Q: The target is an Nmd3 N-terminal domain-containing protein from a Candidatus Woesearchaeota archaeon.

Target sequence: MKEGIYSNEGYFEAKLQIRPADKKIIDYALSEITKRKNVFIAKEVKLKTGIDFYITSYRFAVSLARNMKRKFGGEIKISRQLYTQHYLTSKLVYRITVLYRVKKQPL

Starting nanobody, numbered sequentially along the chain: QVQLVETGGGLVQPGGSLRLSCTASGFTFSDHFMTWYRQAPGKQRELVAVINPDGKYTNYTDSVRGRFTISRDNTKNMVYLQMNSLKPEDTAVYYCNVVWIDSWGQGTQVTVSS

This is the structural model for those sequences.
């Protein structure tokens, strides 16, 4: 069974956070995910502070963030978070959170 | 203002087909990724399909892969969802959307029932 969560929200393994929202960086991320047949975005959450993508592969999410840092600079923080307890099995379910902070530009 | 208008929903039997259309205005359509979402009663909205700005790349959630096709016409500012081999679990309100823009239309109801 996959490591992700099966719920009303669909399956996902990682949350990629982009802070702040930056169209060039978001378009790069969307392009890389869209090209990859075995990876999908379960949902997106738009915030005043940025955007979150819920991604079906944690390994791809980490690889993508590292490529974003290589291409655009910025910073990455990776953490593992308890998401919930699976209601059918009582098992703890974890999610990887990948935070990408956009490199600040001079004004 | 951004406006998104979904049409083409309806009642079909299992195995049937529908083609959804979305007319978009208020932004530079050809510069944006377009998506289709759906929301079944009692569930959160679910991303179904995505298409890149020039239409060369598409991707789908696993439950619709091989049955649904997203496409776009940048000359008409429209995005489409061709839905084949429809199943009762595809019953939902369908919405088009733009990743960057937090604006939603009324959606179009798709009901698959025998």
């Amino acid at each position: 069974m996959k490591e992700g969560i099966y719920s009303n929200e669909g399956y996902f393994e990682a949350k990629l956070q982009i802070r702040p929202a930056d169209k060039k960086i978001i378009d790069y991320a969307l392009s890389e995910i869209t090209k990859r047949k075995n990876v999908f975005i379960a949902k997106e959450v738009k915030l005043k502070t940025g955007i979150d993508f819920y991604i079906t592969s944690y390994r791809f999410a980490v690889s993508l963030a590292r490529n974003m840092k290589r291409k655009f600079g910025g910073e990455i923080k990776i953490s593992r978070q308890l998401y919930t307890q699976h209601y059918l099995t009582s098992k703890l379910v974890y999610r990887i959170t990948v935070l990408y902070r956009v490199k600040k530009q001079p004004l | 203002q951004v406006q998104l208008v979904e049409t083409g929903g309806g009642l079909v039997q299992p195995g049937g087909s529908l083609r959804l259309s979305c007319t978009a205005s208020g932004f530079t359509f050809s510069d944006h990724f377009m998506t289709w979402y759906r929301q079944a009663p009692g569930k959160q909205r679910e991303l179904v399909a995505v298409i890149n700005p020039d239409g060369k790349y598409t991707n789908y959630t696993d439950s619709v892969r091989g049955r649904f096709t997203i496409s776009r016409d940048n000359t008409k500012n429209m995005v489409y969802l061709q839905m084949n081999s429809l199943k009762p679990e595809d019953t939902a309100v369908y919405y088009c959307n733009v990743v960057w823009i937090d604006s939603w239309g009324q959606g179009t109801q798709v009901t698959v029932s025998s």

A: All structures and outcomes here come from computational prediction and have not been tested experimentally.

Q: The first mutant changes the binder's aspartate 31 to arginine, phenylalanine 33 to tryptophan and aspartate 102 to histidine. Asp31 makes a backbone hydrogen bond with target Lys23, Phe33 rests against target Asp27, Leu30 and Ser31, and Asp102 grazes target Lys46. What happens?

A: It ranks far lower, so the starting design remains the template. No reliable binding arrangement emerges. Removing acids near target lysines could hurt, as could crowding at position 33.

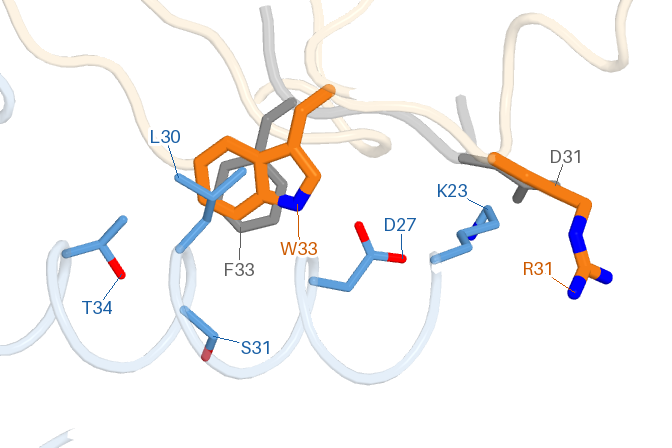
Phenylalanine 33 to tryptophan and aspartate 31 to arginine near target Lys23, Asp27 and Leu30, with old side chains gray, new ones orange and target residues blue. Only one of the repeated predictions is pictured each time, with dashes for its possible hydrogen bonds; the text follows the consensus of the predictions, so the two can differ.

Q: What about histidine 32 to tryptophan, phenylalanine 33 to tyrosine and tryptophan 100 to glutamate? Binder His32 touches target Lys23, Phe33 meets the helix around target Leu30, and Trp100 covers target Ala21, Asp22, Lys23 and Ile26.

A: The calculation strongly disfavors it and cannot place the binder with confidence. Glutamate may suit the nonpolar patch at target Ile26 poorly, though either CDR1 edit could contribute.

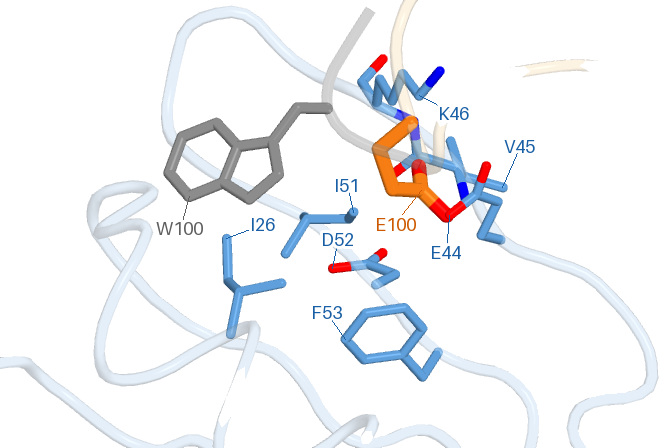
Tryptophan 100 to glutamate, overlaid on the template's pose, with target Ile26, Glu44 and Lys46.

Q: In CDR3, take valine 99 to leucine, tryptophan 100 to isoleucine and isoleucine 101 to tryptophan. Val99 contacts target Leu30, Glu44 and Phe53, Trp100 lies by target Ile26, and Val99 and Ile101 form backbone hydrogen bonds with target Lys46.

A: This mutant ranks much lower, with its docking uncertain. All the replacements are hydrophobic, so shape may be the problem, perhaps by disturbing those backbone bonds.

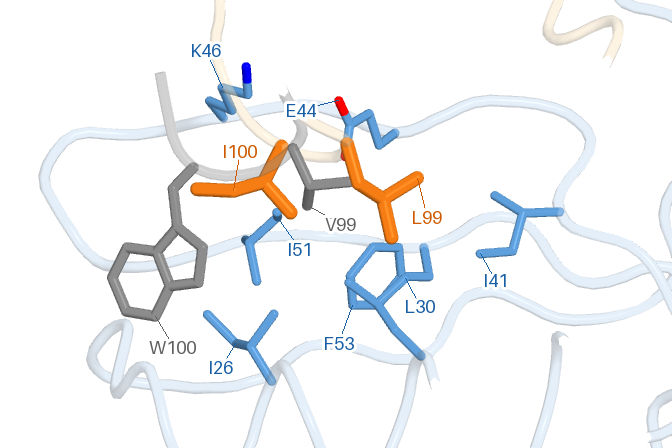
Tryptophan 100 to isoleucine and valine 99 to leucine, overlaid on the template's pose, with target Ile26, Leu30 and Phe53.

Q: How about valine 50 to leucine, threonine 58 to serine and asparagine 59 to tryptophan in CDR2? Val50 brushes target Thr34 and Phe40, and Thr58 brushes target Thr34 and Lys37. Asn59 hydrogen-bonds to the target backbone at Ile33, Arg36 and Val39, and touches Thr34 and Phe40.

A: It is heavily disfavored, and no dependable complex is predicted. Tryptophan cannot reproduce the bonding of asparagine's small amide, a plausible cause that the accompanying edits leave unproven.

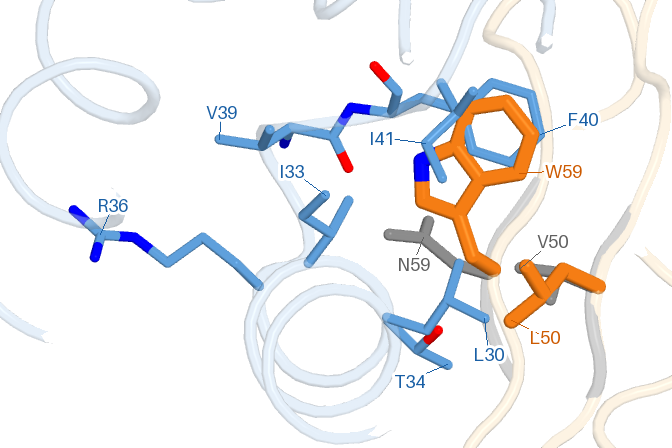
Asparagine 59 to tryptophan and valine 50 to leucine, overlaid on the template's pose, with target Ile33, Arg36, Val39 and Phe40.

Q: Next come tyrosine 57 to glutamate and tryptophan 100 to leucine. Binder Tyr57 leans on target Lys35, while Trp100 spans target Ala21 to Lys23 and Ile26.

A: The pair ranks higher, and both edits enter the template. Glu57 still touches target Lys35, and Leu100 keeps target Lys23 and Ile26. An acid probably suits the lysine-rich surroundings, and leucine may cover enough nonpolar surface, but their contributions cannot be separated.

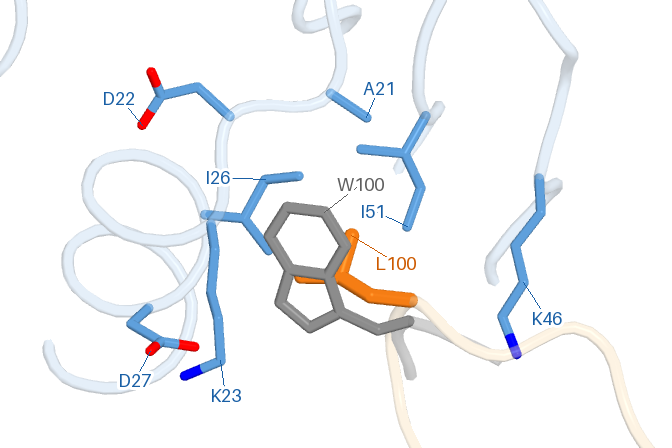
Tryptophan 100 to leucine, with target Ala21, Asp22, Lys23 and Ile26.

Q: And phenylalanine 33 to alanine with leucine 100 to isoleucine? Binder Phe33 lies against target Asp27, Leu30 and Ser31, and Leu100 against target Lys23 and Ile26.

A: The ranking drops sharply, and the binder's position becomes unclear. Alanine would leave the helix face uncovered, and isoleucine, which branches closer to the backbone, may also fit differently.

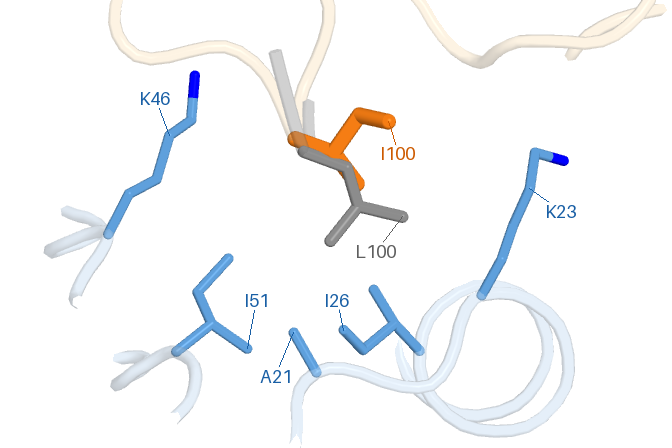
Leucine 100 to isoleucine, overlaid on the template's pose, with target Lys23 and Ile26.

Q: What does phenylalanine 33 to leucine do alone, at that same contact with target Asp27, Leu30 and Ser31?

A: It is strongly disfavored, leaving no trustworthy pose. Leucine is hydrophobic too, so the helix seems to need the particular size and flat shape of the phenyl ring.

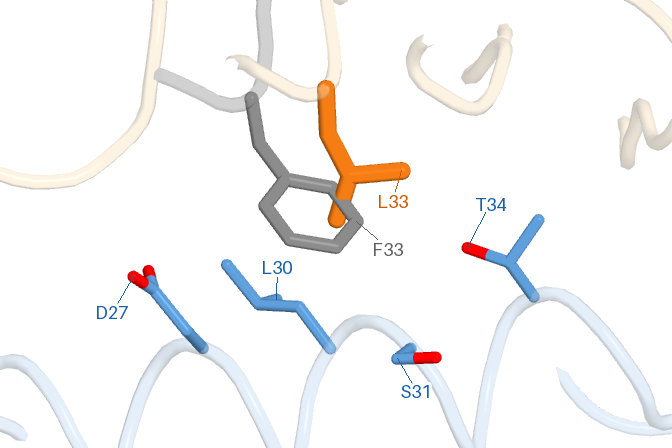
Phenylalanine 33 to leucine, with target Asp27, Leu30 and Ser31.

Q: And leucine 100 to lysine alone, where the binder meets target Lys23 and Ile26?

A: That ranks far below the template, without a convincing placement. The likely trouble is a positive charge on a nonpolar patch near target Lys23 and Lys46.

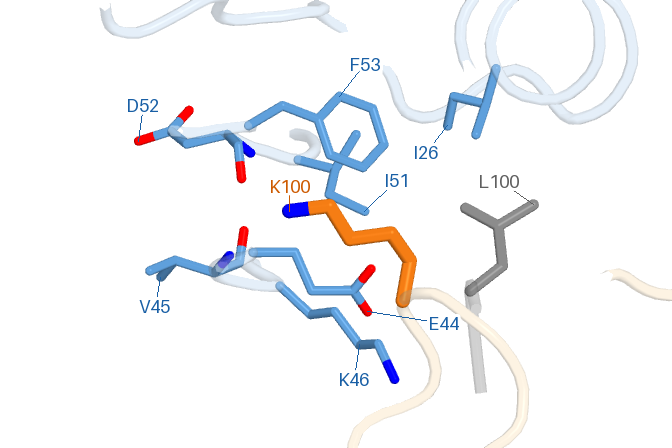
Leucine 100 to lysine, overlaid on the template's pose, with target Ile26 and Lys46.

Q: Consider glutamate 57 to aspartate with leucine 100 to tyrosine. Binder Glu57 touches target Lys35, and Leu100 touches target Lys23 and Ile26.

A: The ranking is about level, so the template stays. Both replacements keep those partners. Apparently a shorter acid and an aromatic ring can do much the same jobs.

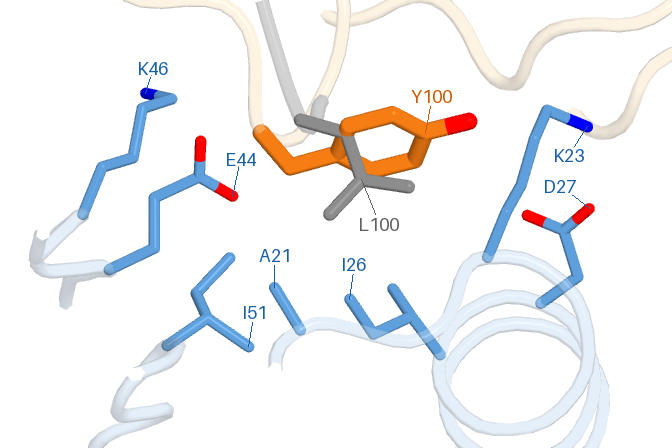
Leucine 100 to tyrosine, with target Lys23, Ile26 and Asp27.

Q: Another mutant combines phenylalanine 33 to leucine, threonine 58 to valine and aspartate 102 to glycine. Binder Phe33 covers the helix at target Leu30, Thr58 has a backbone hydrogen bond with target Lys37, and Asp102 touches target Lys46.

A: The calculation disfavors it by a wide margin and finds no credible docking. Leu33 alone already does that, so little can be learned about the other edits.

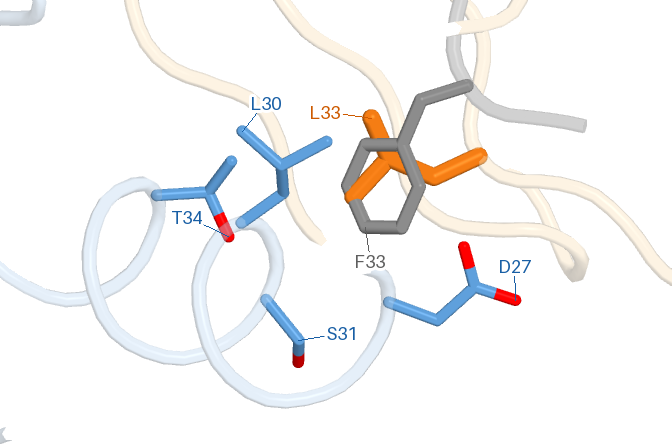
Phenylalanine 33 to leucine, with target Asp27, Leu30, Ser31 and Thr34.

Q: How does leucine 100 to tyrosine fare by itself, replacing leucine's contact with target Lys23 and Ile26?

A: It ranks about the same, and Leu100 is retained. Tyrosine keeps both partners and reaches target Ala21, while binder Tyr37 loses its packing against target Glu44. The gain and loss may offset each other.

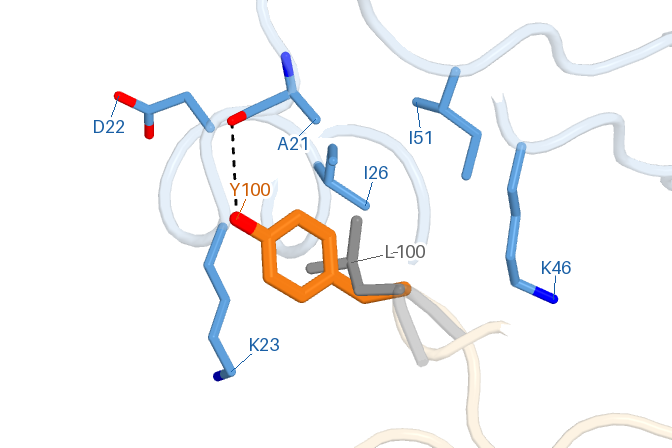
Leucine 100 to tyrosine, with target Ala21, Lys23 and Ile26.

Q: What of phenylalanine 33 to leucine, valine 99 to alanine and isoleucine 101 to leucine? Binder Phe33 and Val99 both contact target Leu30, Val99 also meets target Glu44, and Ile101 has its backbone bond with target Lys46.

A: It falls far down the ranking, with no well-defined complex. Alanine may leave a gap, but Leu33 could explain the result without it.

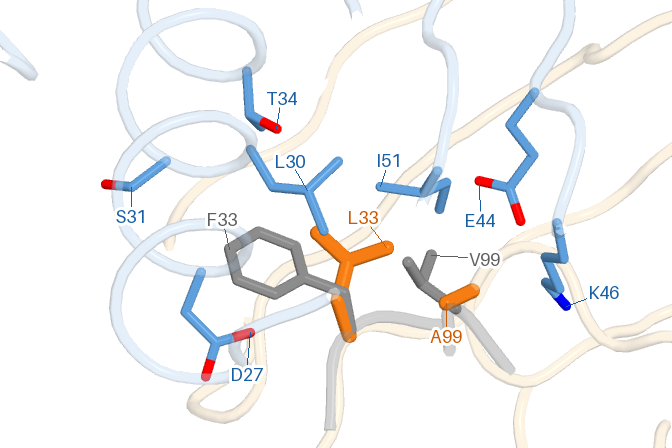
Phenylalanine 33 to leucine and valine 99 to alanine, overlaid on the template's pose, with target Leu30, Glu44 and Lys46.

Q: Now take asparagine 52 to serine, proline 53 to lysine and valine 99 to isoleucine. Binder Asn52 and Pro53 have no consistent target partner, and Val99 touches target Leu30 and Glu44.

A: This mutant is favored and becomes the template. Ser52 still has no regular partner. Lys53 forms a salt bridge with target Asp27, despite sitting near the positive target Lys23, and Ile99 adds contact with target Phe53. Elsewhere, binder Asp31 gains a salt bridge with target Lys23, and binder Asn97 loses a hydrogen bond to target Lys46. Charge pairing and fuller packing could both help.

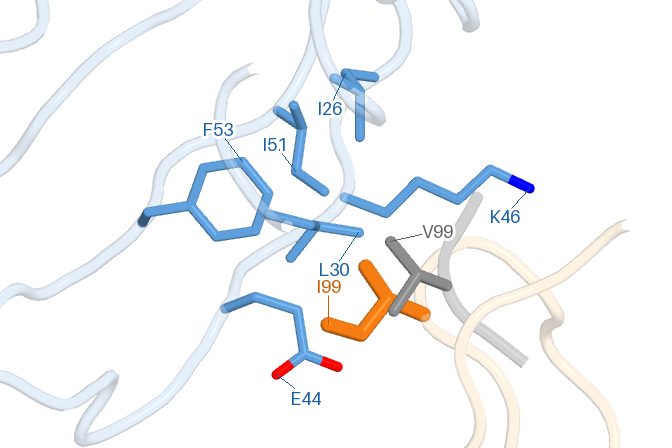
Valine 99 to isoleucine, with target Leu30, Glu44 and Phe53.

Q: Suppose we change phenylalanine 33 to isoleucine, lysine 53 to isoleucine and leucine 100 to phenylalanine. Here binder Phe33 touches target Leu30 and Ser31, Lys53 pairs with target Asp27, and Leu100 touches target Ile26 and makes a backbone bond with target Lys46.

A: It ranks much lower. Ile33 keeps the same partners, and Phe100 meets target Lys23, Ile26 and Asp27 but lacks the backbone bond. Ile53 has no lasting contact, and binder Asp31 loses its salt bridge too. The lost charge pairs and the missing ring at 33 are both plausible causes.

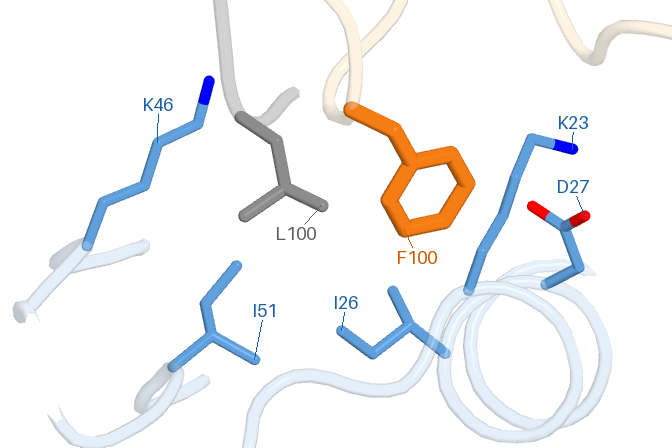
Leucine 100 to phenylalanine, with target Lys23, Ile26 and Asp27.

Q: What about valine 50 to isoleucine alone? Binder Val50 rests against target Thr34.

A: The calculation favors it, and it joins the template. Ile50 keeps target Thr34 and also reaches Phe40. Its extra carbon probably fills a small nonpolar space while preserving valine's branching.

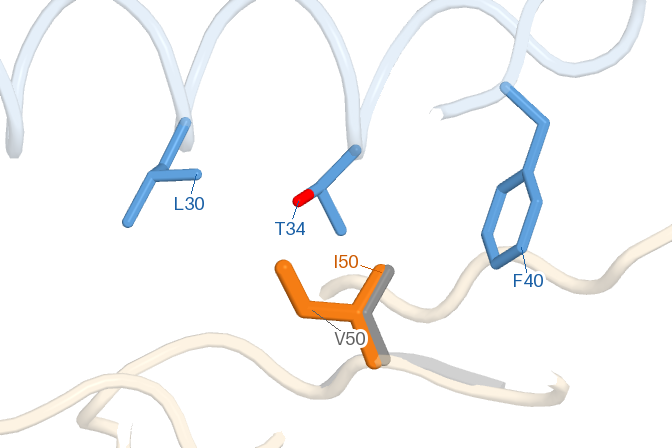
Valine 50 to isoleucine, with target Leu30, Thr34 and Phe40.

Q: And phenylalanine 33 to leucine, asparagine 59 to tyrosine and leucine 100 to lysine? Binder Phe33 lies on the helix at target Leu30, Asn59 bonds to the target backbone at Ile33, Arg36 and Val39, and Leu100 contacts target Lys23 and Ile26.

A: It is strongly disfavored, and its binding position is unresolved. Leu33 and Lys100 are each very costly alone in an earlier template, so the effect of Tyr59 is hidden.

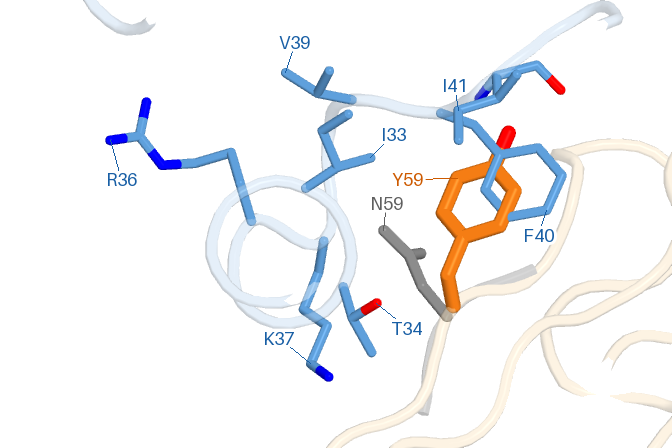
Asparagine 59 to tyrosine, overlaid on the template's pose, with target Ile33, Arg36 and Val39.

Q: Which design is best overall?

A: The template carrying Ile50, Ser52, Lys53, Glu57, Ile99 and Leu100. It ranks far higher than the start, and its interface is predicted with confidence.

Final sequence: QVQLVETGGGLVQPGGSLRLSCTASGFTFSDHFMTWYRQAPGKQRELVAIISKDGKETNYTDSVRGRFTISRDNTKNMVYLQMNSLKPEDTAVYYCNVILIDSWGQGTQVTVSS

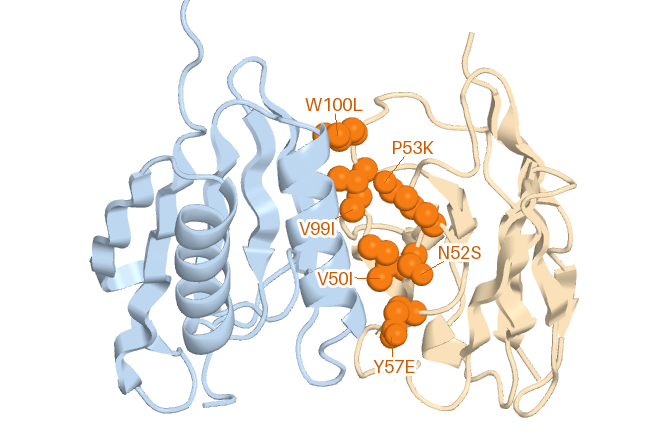
The whole final complex, with the target pale blue, the binder pale orange and side chains that differ from the start as orange spheres.

Q: What does this target want from a binder?

A: The predictions favor phenylalanine at binder position 33, against the helix at target Leu30, and isoleucine at 50, against target Thr34 and Phe40. Position 100 takes leucine or tyrosine beside target Ile26. Isoleucine at 99 reaches target Leu30 and Phe53, though its benefit is never isolated.

The best design also pairs charges, with binder Asp31 at target Lys23, binder Lys53 at target Asp27, and binder Glu57 at target Lys37 beside Lys35. It keeps Asn59 bonded to the target backbone, and backbone bonds from positions 99 and 101 to target Lys46. In its framework, Leu47 and Thr61 touch target Phe40, and Tyr37 bonds to target Glu44.

The clearest things to avoid are leucine at 33 and lysine at 100. Other replacements at 33, and bulky rings at 59, also look unfavorable, but that evidence comes only from combined edits.